Interviewer: A lone phenylalanine sits in the helical site on our target, a DtxR family iron-dependent repressor from Bacillota. The binder is a 70-residue minibinder.

Target: MLLGESLEDYLETIMVLSEKGDKVRSIDVAKMMGVSKPSVNKAVNNLKDRGLITQEVYGGITLTESGRKMGAMIFHRHTTITRFLIEVLGVSDDVAEKDACRIEHIISAETFTNIEKMIEEKSSES

Starting design: SEEERERIRRFIRQFQQLKKRFEKKAEFHRAALAAAVDPEAREEAAEKLRRAEKMVAMLEILLRMLAARL

Structure prediction before any mutation:
Amino acid sequence: MLLGESLEDYLETIMVLSEKGDKVRSIDVAKMMGVSKPSVNKAVNNLKDRGLITQEVYGGITLTESGRKMGAMIFHRHTTITRFLIEVLGVSDDVAEKDACRIEHIISAETFTNIEKMIEEKSSES
Amino acid sequence: SEEERERIRRFIRQFQQLKKRFEKKAEFHRAALAAAVDPEAREEAAEKLRRAEKMVAMLEILLRMLAARL
Repeated sequence: MLLGESLEDYLETIMVLSEKGDKVRSIDVAKMMGVSKPSVNKAVNNLKDRGLITQEVYGGITLTESGRKMGAMIFHRHTTITRFLIEVLGVSDDVAEKDACRIEHIISAETFTNIEKMIEEKSSES
Repeated sequence: SEEERERIRRFIRQFQQLKKRFEKKAEFHRAALAAAVDPEAREEAAEKLRRAEKMVAMLEILLRMLAARL
């Protein structure tokens, strides 16, 4: 269930900003990602077309139920891979998160499933 | 099922532990950002802080979703 690497980053950013409880503005997304306003507008239109967000008349961005579900799925992959790198491979926290962010977009569902299994097996060991 | 509920509880504990790790990382990077004089060091600390805070925020969302399944 991939959106393309760039769109997934935009959706994650919108989720983080929405956690603060306020409506998300395109300028906030642009600032957080370090990209131009036109780039944000293009991504927002694509996410709207996919039914993952809505945008109000004054420009406020809101996640749909589908958008929240997809964002949570993307984040679950991110956090699970981070745990794998830390707990199984012994990678430092900051490096693990950064590497996980890069890895999550390109690995197959099979690879991720096996990562999950390995973490569960390690957690159940004494 | 009770087996499923126990699995969910294990996930909650594990993600809570990860959240605590990155909360401590955010505190560390926040202090580093406040103390940094060198522009490159400030930018590095700021980026690491943003990444740690993003991880915490997304874990909070996941934890709420997991709790709702109990």

Designer: Every structure here is predicted, and every binding outcome is inferred from those structures, with nothing measured.

Interviewer: True or false: Q17K with M58R would cost the binder some binding.

Designer: False; predicted binding improves greatly. The start has no reliable bound pose, but now binder Arg58, on helix 2, forms salt bridges with target Glu12 and Glu97, lies against Phe75 and His78, and hydrogen-bonds to His78. Arginine suits this spot, offering a long stem to the rings and a positive tip to the acids. Binder Lys17, on helix 1, makes no lasting contact, though its contribution cannot be separated. This becomes the working design.

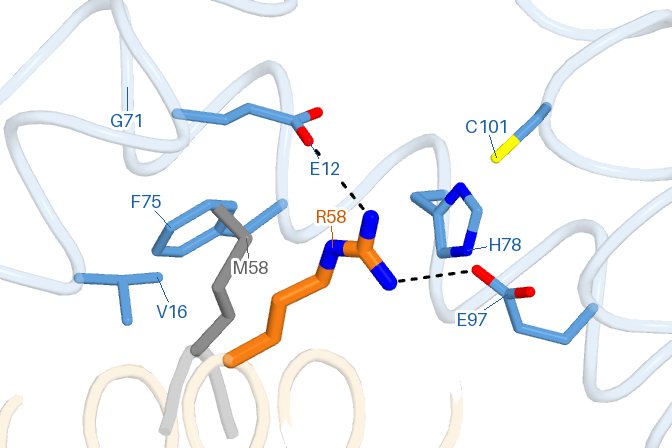
M58R is shown near target Glu12, Phe75, His78 and Glu97, with the old side chain gray, the new one orange and target residues blue. In every panel, a dashed line is a polar contact in that particular model; the text counts only contacts that most of the models share.

Interviewer: Is the L18F variant worth pursuing?

Designer: No, it is predicted to bind worse. Binder Leu18, on helix 1, rests against target Arg83, while phenylalanine also reaches Thr79, Thr82 and Ile86. However, binder Phe22 loses target Thr82 and Asp93, so the new ring may crowd its neighbour.

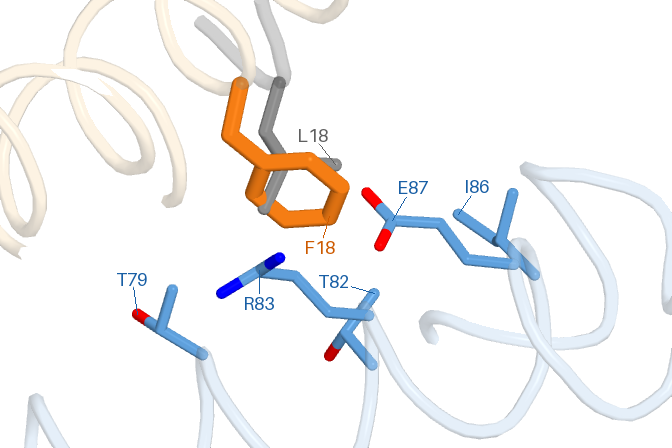
L18F is shown with target Thr79, Thr82, Arg83 and Ile86.

Interviewer: How do L18P and I61M together affect the bound state?

Designer: The modelled bound state is severely destabilised, with no convincing pose left. Binder Leu18 had met target Arg83, and binder Ile61, on helix 2, had covered target Met15, Val16, Glu19 and Phe75. Proline tends to break helices, but either replacement could contribute.

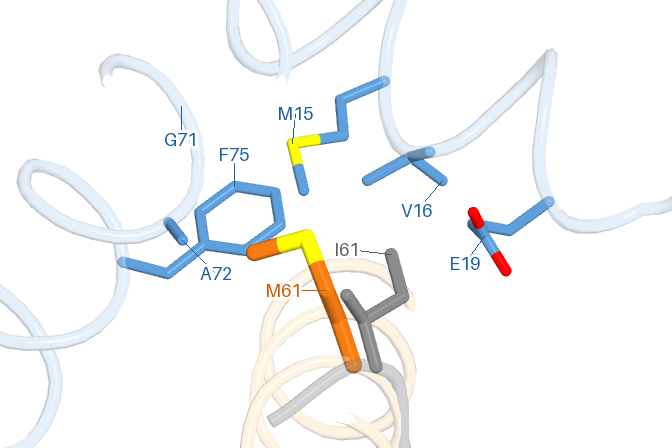
I61M is overlaid on the earlier pose beside target Met15, Val16, Glu19 and Phe75.

Interviewer: How would you describe the impact of A57M on binding?

Designer: Negligible, the prediction suggests. Binder Ala57, on helix 2, touches target Val16, and methionine extends to Glu19 and Lys20. Brushing these flexible, charged side chains may be worth little, and alanine stays.

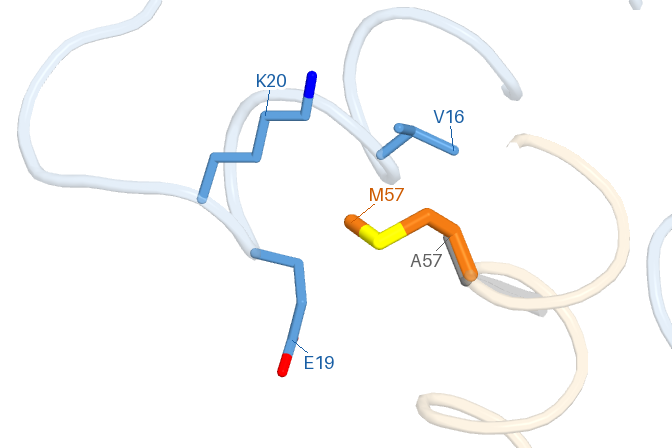
A57M is shown with target Val16, Glu19 and Lys20.

Interviewer: Does K48L give the target a stronger partner than the working design?

Designer: Yes, a stronger one is predicted. Binder Lys48, on helix 2, only grazes target Asp94. Leucine settles against it, and binder Lys25 gains a salt bridge to the same aspartate. Removing one lysine may let the other pair more effectively. K48L joins the working design.

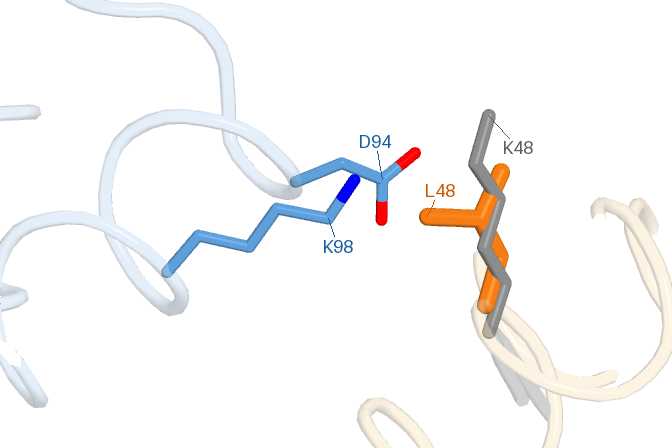
K48L is shown with target Asp94 and Lys98.

Interviewer: True or false: F22Y with M65Y would cost some binding.

Designer: False; predicted binding is retained. On binder helix 1, Tyr22 keeps phenylalanine's contacts with target Thr82, Ile86, Asp93 and Glu97, adding a hydrogen bond to the Asp93 backbone. On helix 2, Tyr65 keeps target Ala72 but loses Met15, and the binder's Lys25 salt bridge also goes. Gains and losses may cancel, and neither replacement is kept.

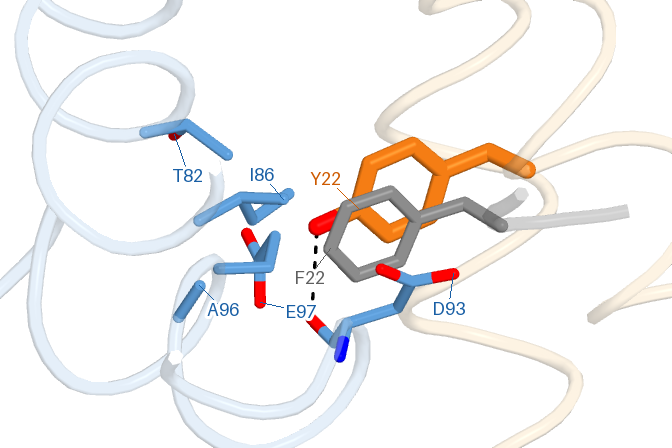
F22Y is shown with target Thr82, Ile86, Asp93 and Glu97.

Interviewer: Is F22W worth pursuing?

Designer: No, its computed binding is far worse. Binder Trp22 still meets target Asp93 and Glu97 but gives up Thr82 and Ile86, while binder Phe11 and Leu62 lose target His76 and Thr79, respectively. The double ring probably fits poorly where a single ring sits comfortably.

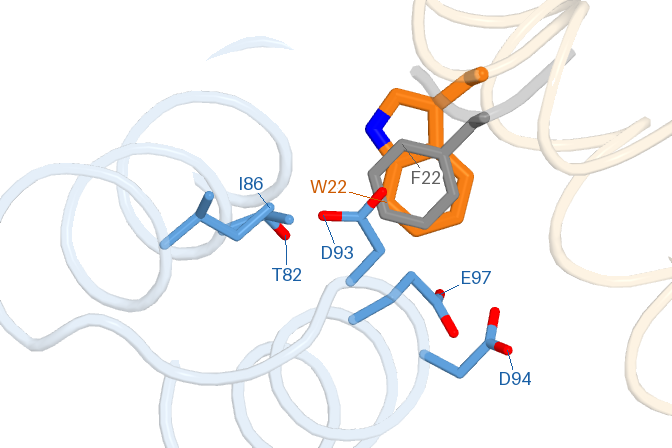
F22W is shown with target Thr82, Ile86, Asp93 and Glu97.

Interviewer: How would you characterise the impact of K25T on the bound state?

Designer: It is destabilised in the prediction. Binder Lys25, on helix 1, lies along target Asp93 and Asp94 and forms a salt bridge with the latter. Threonine offers only a hydrogen bond to Asp93, apparently a poor substitute for lysine's reach and charge.

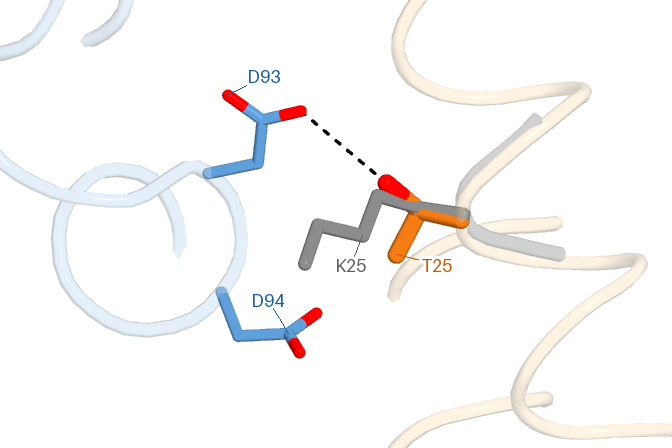
K25T is shown with target Asp93 and Asp94.

Interviewer: What is the impact of R7E with R21Y?

Designer: Strongly negative, by prediction, with no dependable pose. On binder helix 1, Arg7 had paired with target Glu120, and Arg21 with target Asp93. Both positive charges go, and the new glutamate may repel Glu120, but the effects cannot be separated.

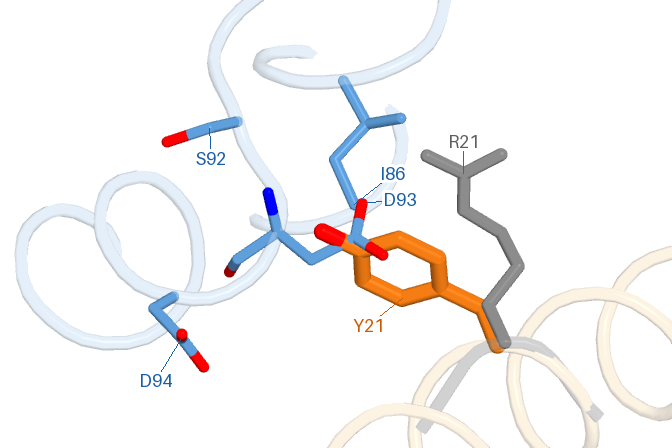
R21Y is overlaid on the earlier pose near target Ile86, Asp93 and Asp94.

Interviewer: Does E40R give the target a stronger partner?

Designer: No, an equivalent one is expected. Binder position 40, on helix 2, has no persistent target contact with either side chain, which probably explains why reversing its charge matters so little. Glutamate stays.

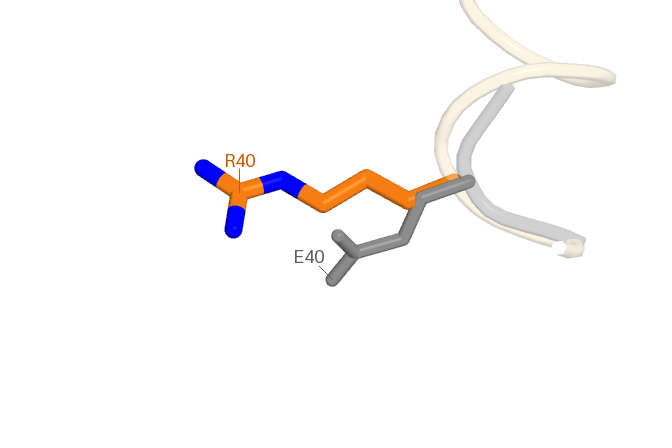
E40R is shown with no target residue close enough to draw.

Interviewer: True or false: A57I would cost some binding.

Designer: False; modelled binding holds. Like methionine, isoleucine keeps alanine's contact with target Val16 and adds Glu19 and Lys20. Binder position 57 seems to accept bulk without rewarding it, so the working design is unchanged.

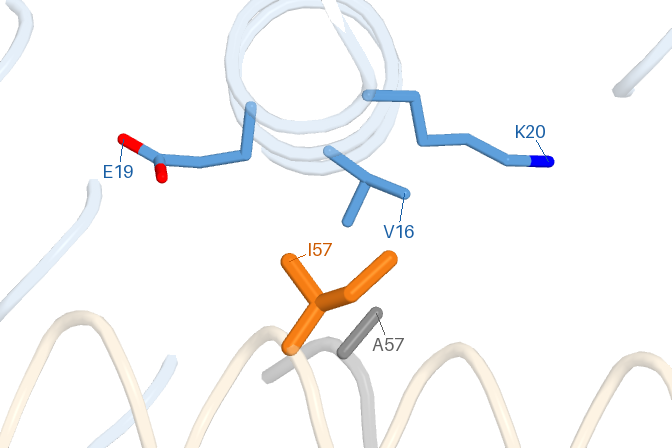
A57I is shown with target Val16, Glu19 and Lys20.

Interviewer: Is the variant with F15H and R21L worth pursuing?

Designer: Not for binding, which is predicted to stay about the same. Binder Phe15, on helix 1, leans on target Arg83, whereas histidine just brushes Thr79. Binder Leu21 touches target Asp93 without arginine's salt bridge. That bridge looks dispensable, at least in this pairing. Neither replacement is adopted.

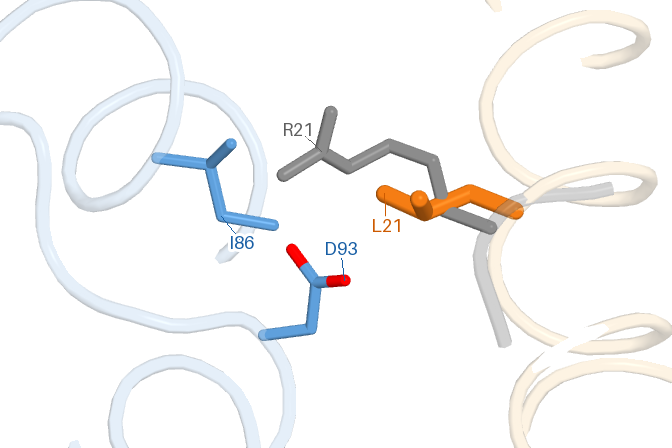
R21L is shown with target Ile86 and Asp93.

Interviewer: What do R7Y and R21W together do to the bound state?

Designer: They greatly destabilise it in the model, leaving no trustworthy pose. Bulky neutral rings replace the binder arginines that paired with target Glu120 and Asp93. Since leucine was tolerated at 21, ring shape or the change at 7 may matter more than losing the Asp93 bridge.

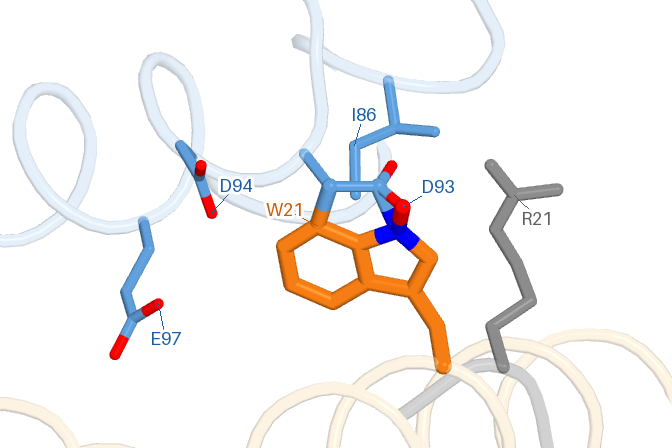
R21W is shown with target Ile86, Asp93, Asp94 and Glu97.

Interviewer: How would you describe the impact of L18E?

Designer: Very negative for predicted binding. Binder Glu18 keeps leucine's contact with target Arg83 and adds Thr79, but forms no salt bridge. Binder Phe11 and Leu62 also lose target His76 and Thr79, respectively. Partly burying an unpaired charge may be the cost.

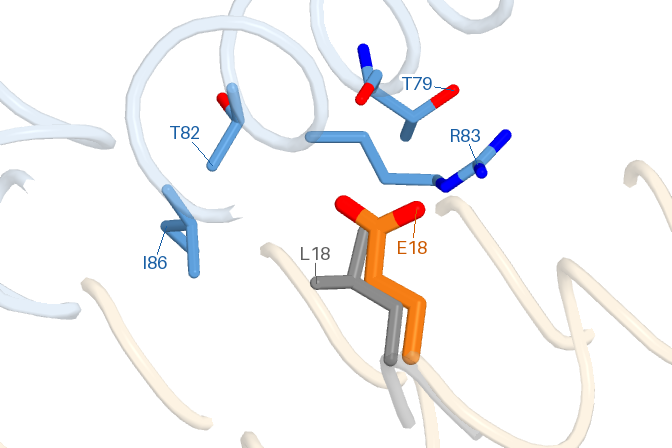
L18E is shown with target Thr79, Thr82, Arg83 and Ile86.

Interviewer: Do Q14A and I61V make a stronger partner?

Designer: No, a comparable one is predicted. Binder Gln14, on helix 1, hydrogen-bonds to target Arg83 and touches Ser123, while alanine scarcely reaches Arg83. Binder Val61 keeps target Glu19 and Phe75 but loses Met15 and Val16. The contacts don't explain why this trimming costs so little. Neither replacement carries forward.

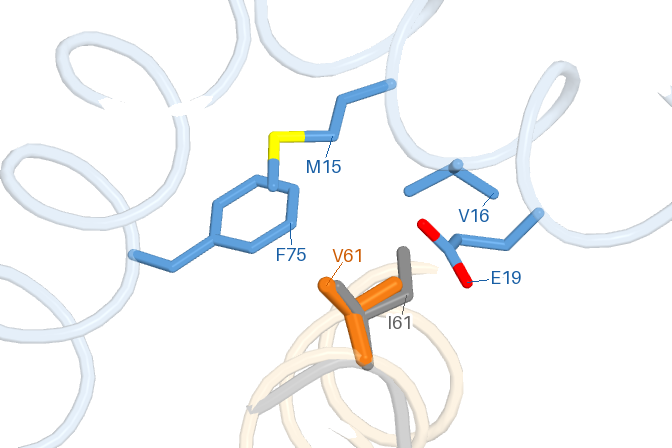
I61V is shown with target Met15, Val16, Glu19 and Phe75.

Interviewer: True or false: Q14W with R21H would cost some binding.

Designer: True, predicted binding falls sharply, and no credible pose remains. Binder Gln14 had hydrogen-bonded to target Arg83, and binder Arg21 had paired with target Asp93. Both positions have tolerated nonaromatic replacements, so one or both rings may fit badly.

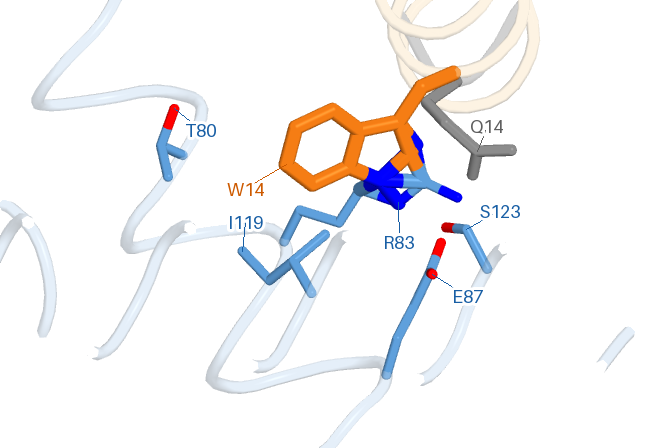
Q14W is shown with target Thr80, Arg83, Glu87 and Ser123.

Interviewer: Is R58L worth pursuing?

Designer: No, it is predicted to bind far worse, with no reliable pose. Leucine cannot reproduce binder Arg58's salt bridges to target Glu12 and Glu97 or its hydrogen bond to His78. This replacement isolates position 58 and suggests that hydrophobic packing alone is insufficient there.

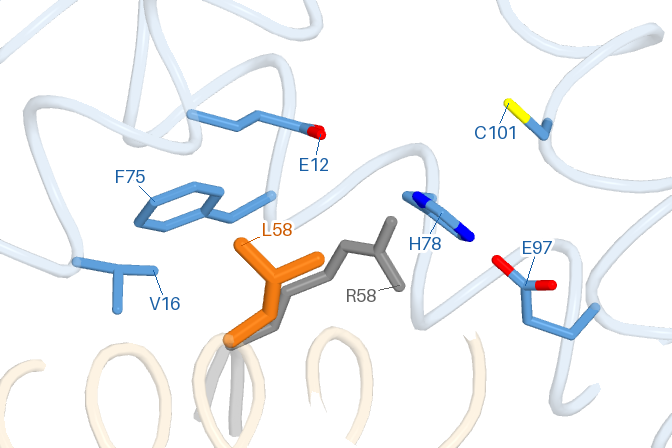
R58L is shown with target Glu12, Phe75, His78 and Glu97.

Interviewer: How would you characterise the impact of F15G on the bound state?

Designer: The computed bound state is stabilised. Binder Gly15 gives up phenylalanine's contact with target Arg83. Elsewhere, binder Phe11, Met55 and Leu62 gain target Thr79, Glu97 and His76, respectively, while binder Arg7, Leu18 and Phe22 lose target Glu120, Arg83 and Ile86. Glycine usually weakens a helix, but removing the ring may let the binder settle differently. F15G enters the working design.

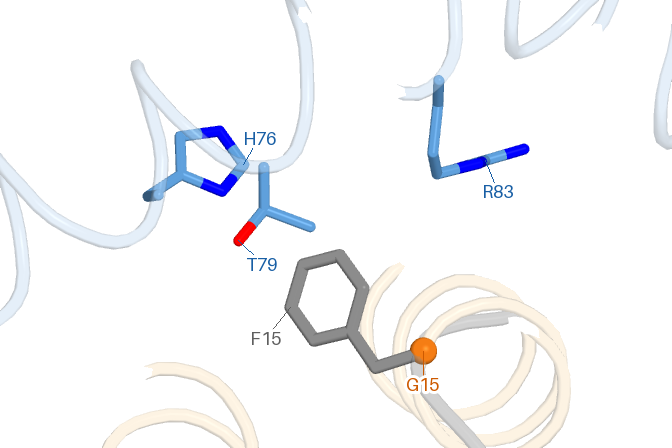
F15G is shown with target His76, Thr79 and Arg83.

Interviewer: What is the impact of E6R with F22W?

Designer: Negative, according to the prediction. Binder position 6, on helix 1, makes no stable contact before or after. Binder Trp22 again keeps target Asp93 and Glu97 but loses Thr82. Binder Phe11 leaves target His76 and Thr79, and binder Lys25 loses its bridge to target Asp94, although binder Arg7 regains target Glu120. This echoes F22W alone, making tryptophan the likelier cause.

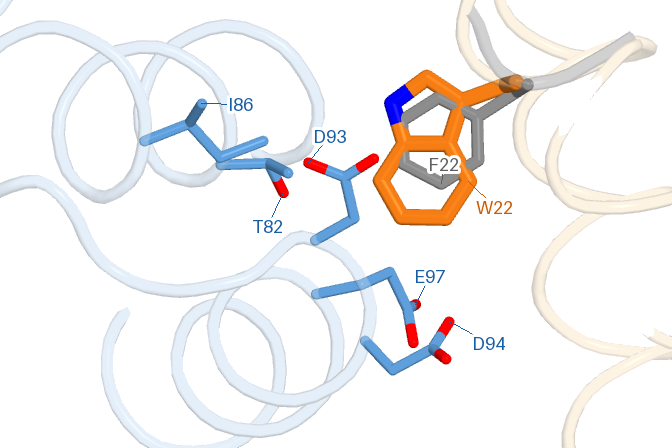
F22W is shown with target Thr82, Asp93, Asp94 and Glu97.

Interviewer: Which design is best overall?

Designer: The one carrying F15G, Q17K, K48L and M58R, which has a confidently modelled interface and far better predicted binding than the start.

Final design: SEEERERIRRFIRQGQKLKKRFEKKAEFHRAALAAAVDPEAREEAAELLRRAEKMVARLEILLRMLAARL

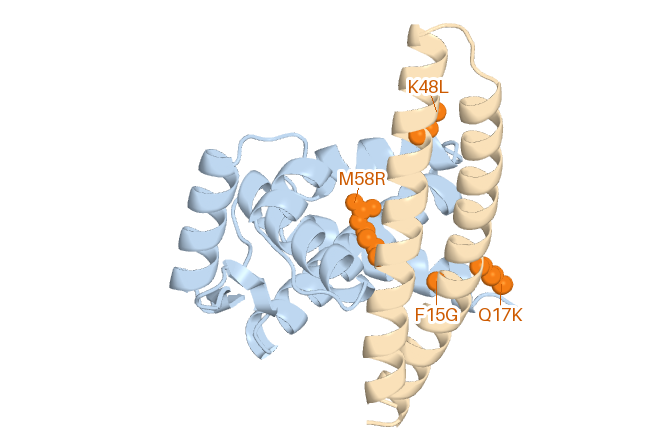
The whole final complex is shown with the target pale blue, the binder pale orange and side chains that differ from the start as orange spheres.

Interviewer: What does this target want from a binder?

Designer: The predictions favor, above all, arginine at binder position 58, lying against target Phe75 and His78 and reaching Glu12 and Glu97. They also favor binder Lys25 and Leu48 beside target Asp94. Binder Arg10, Arg21, Arg51, Lys54 and Arg64 pair with target acids too, though none is tested alone.

For packing, they favor a single aromatic ring at binder position 22 against target Thr82, leucine at 18, and glycine over phenylalanine at 15. Binder Phe11, Met55, Leu59, Ile61, Leu62 and Met65 supply a nonpolar surface along the target helix bearing Phe75 and Thr79.

On the binder, they argue against leucine at 58, threonine at 25, tryptophan at 22, and phenylalanine or glutamate at 18. Proline at 18 and rings at 21 are suspect, though seen only alongside other replacements. Extra bulk at 57 adds contact without improving predicted binding, so a replacement is best judged by what happens across the whole interface.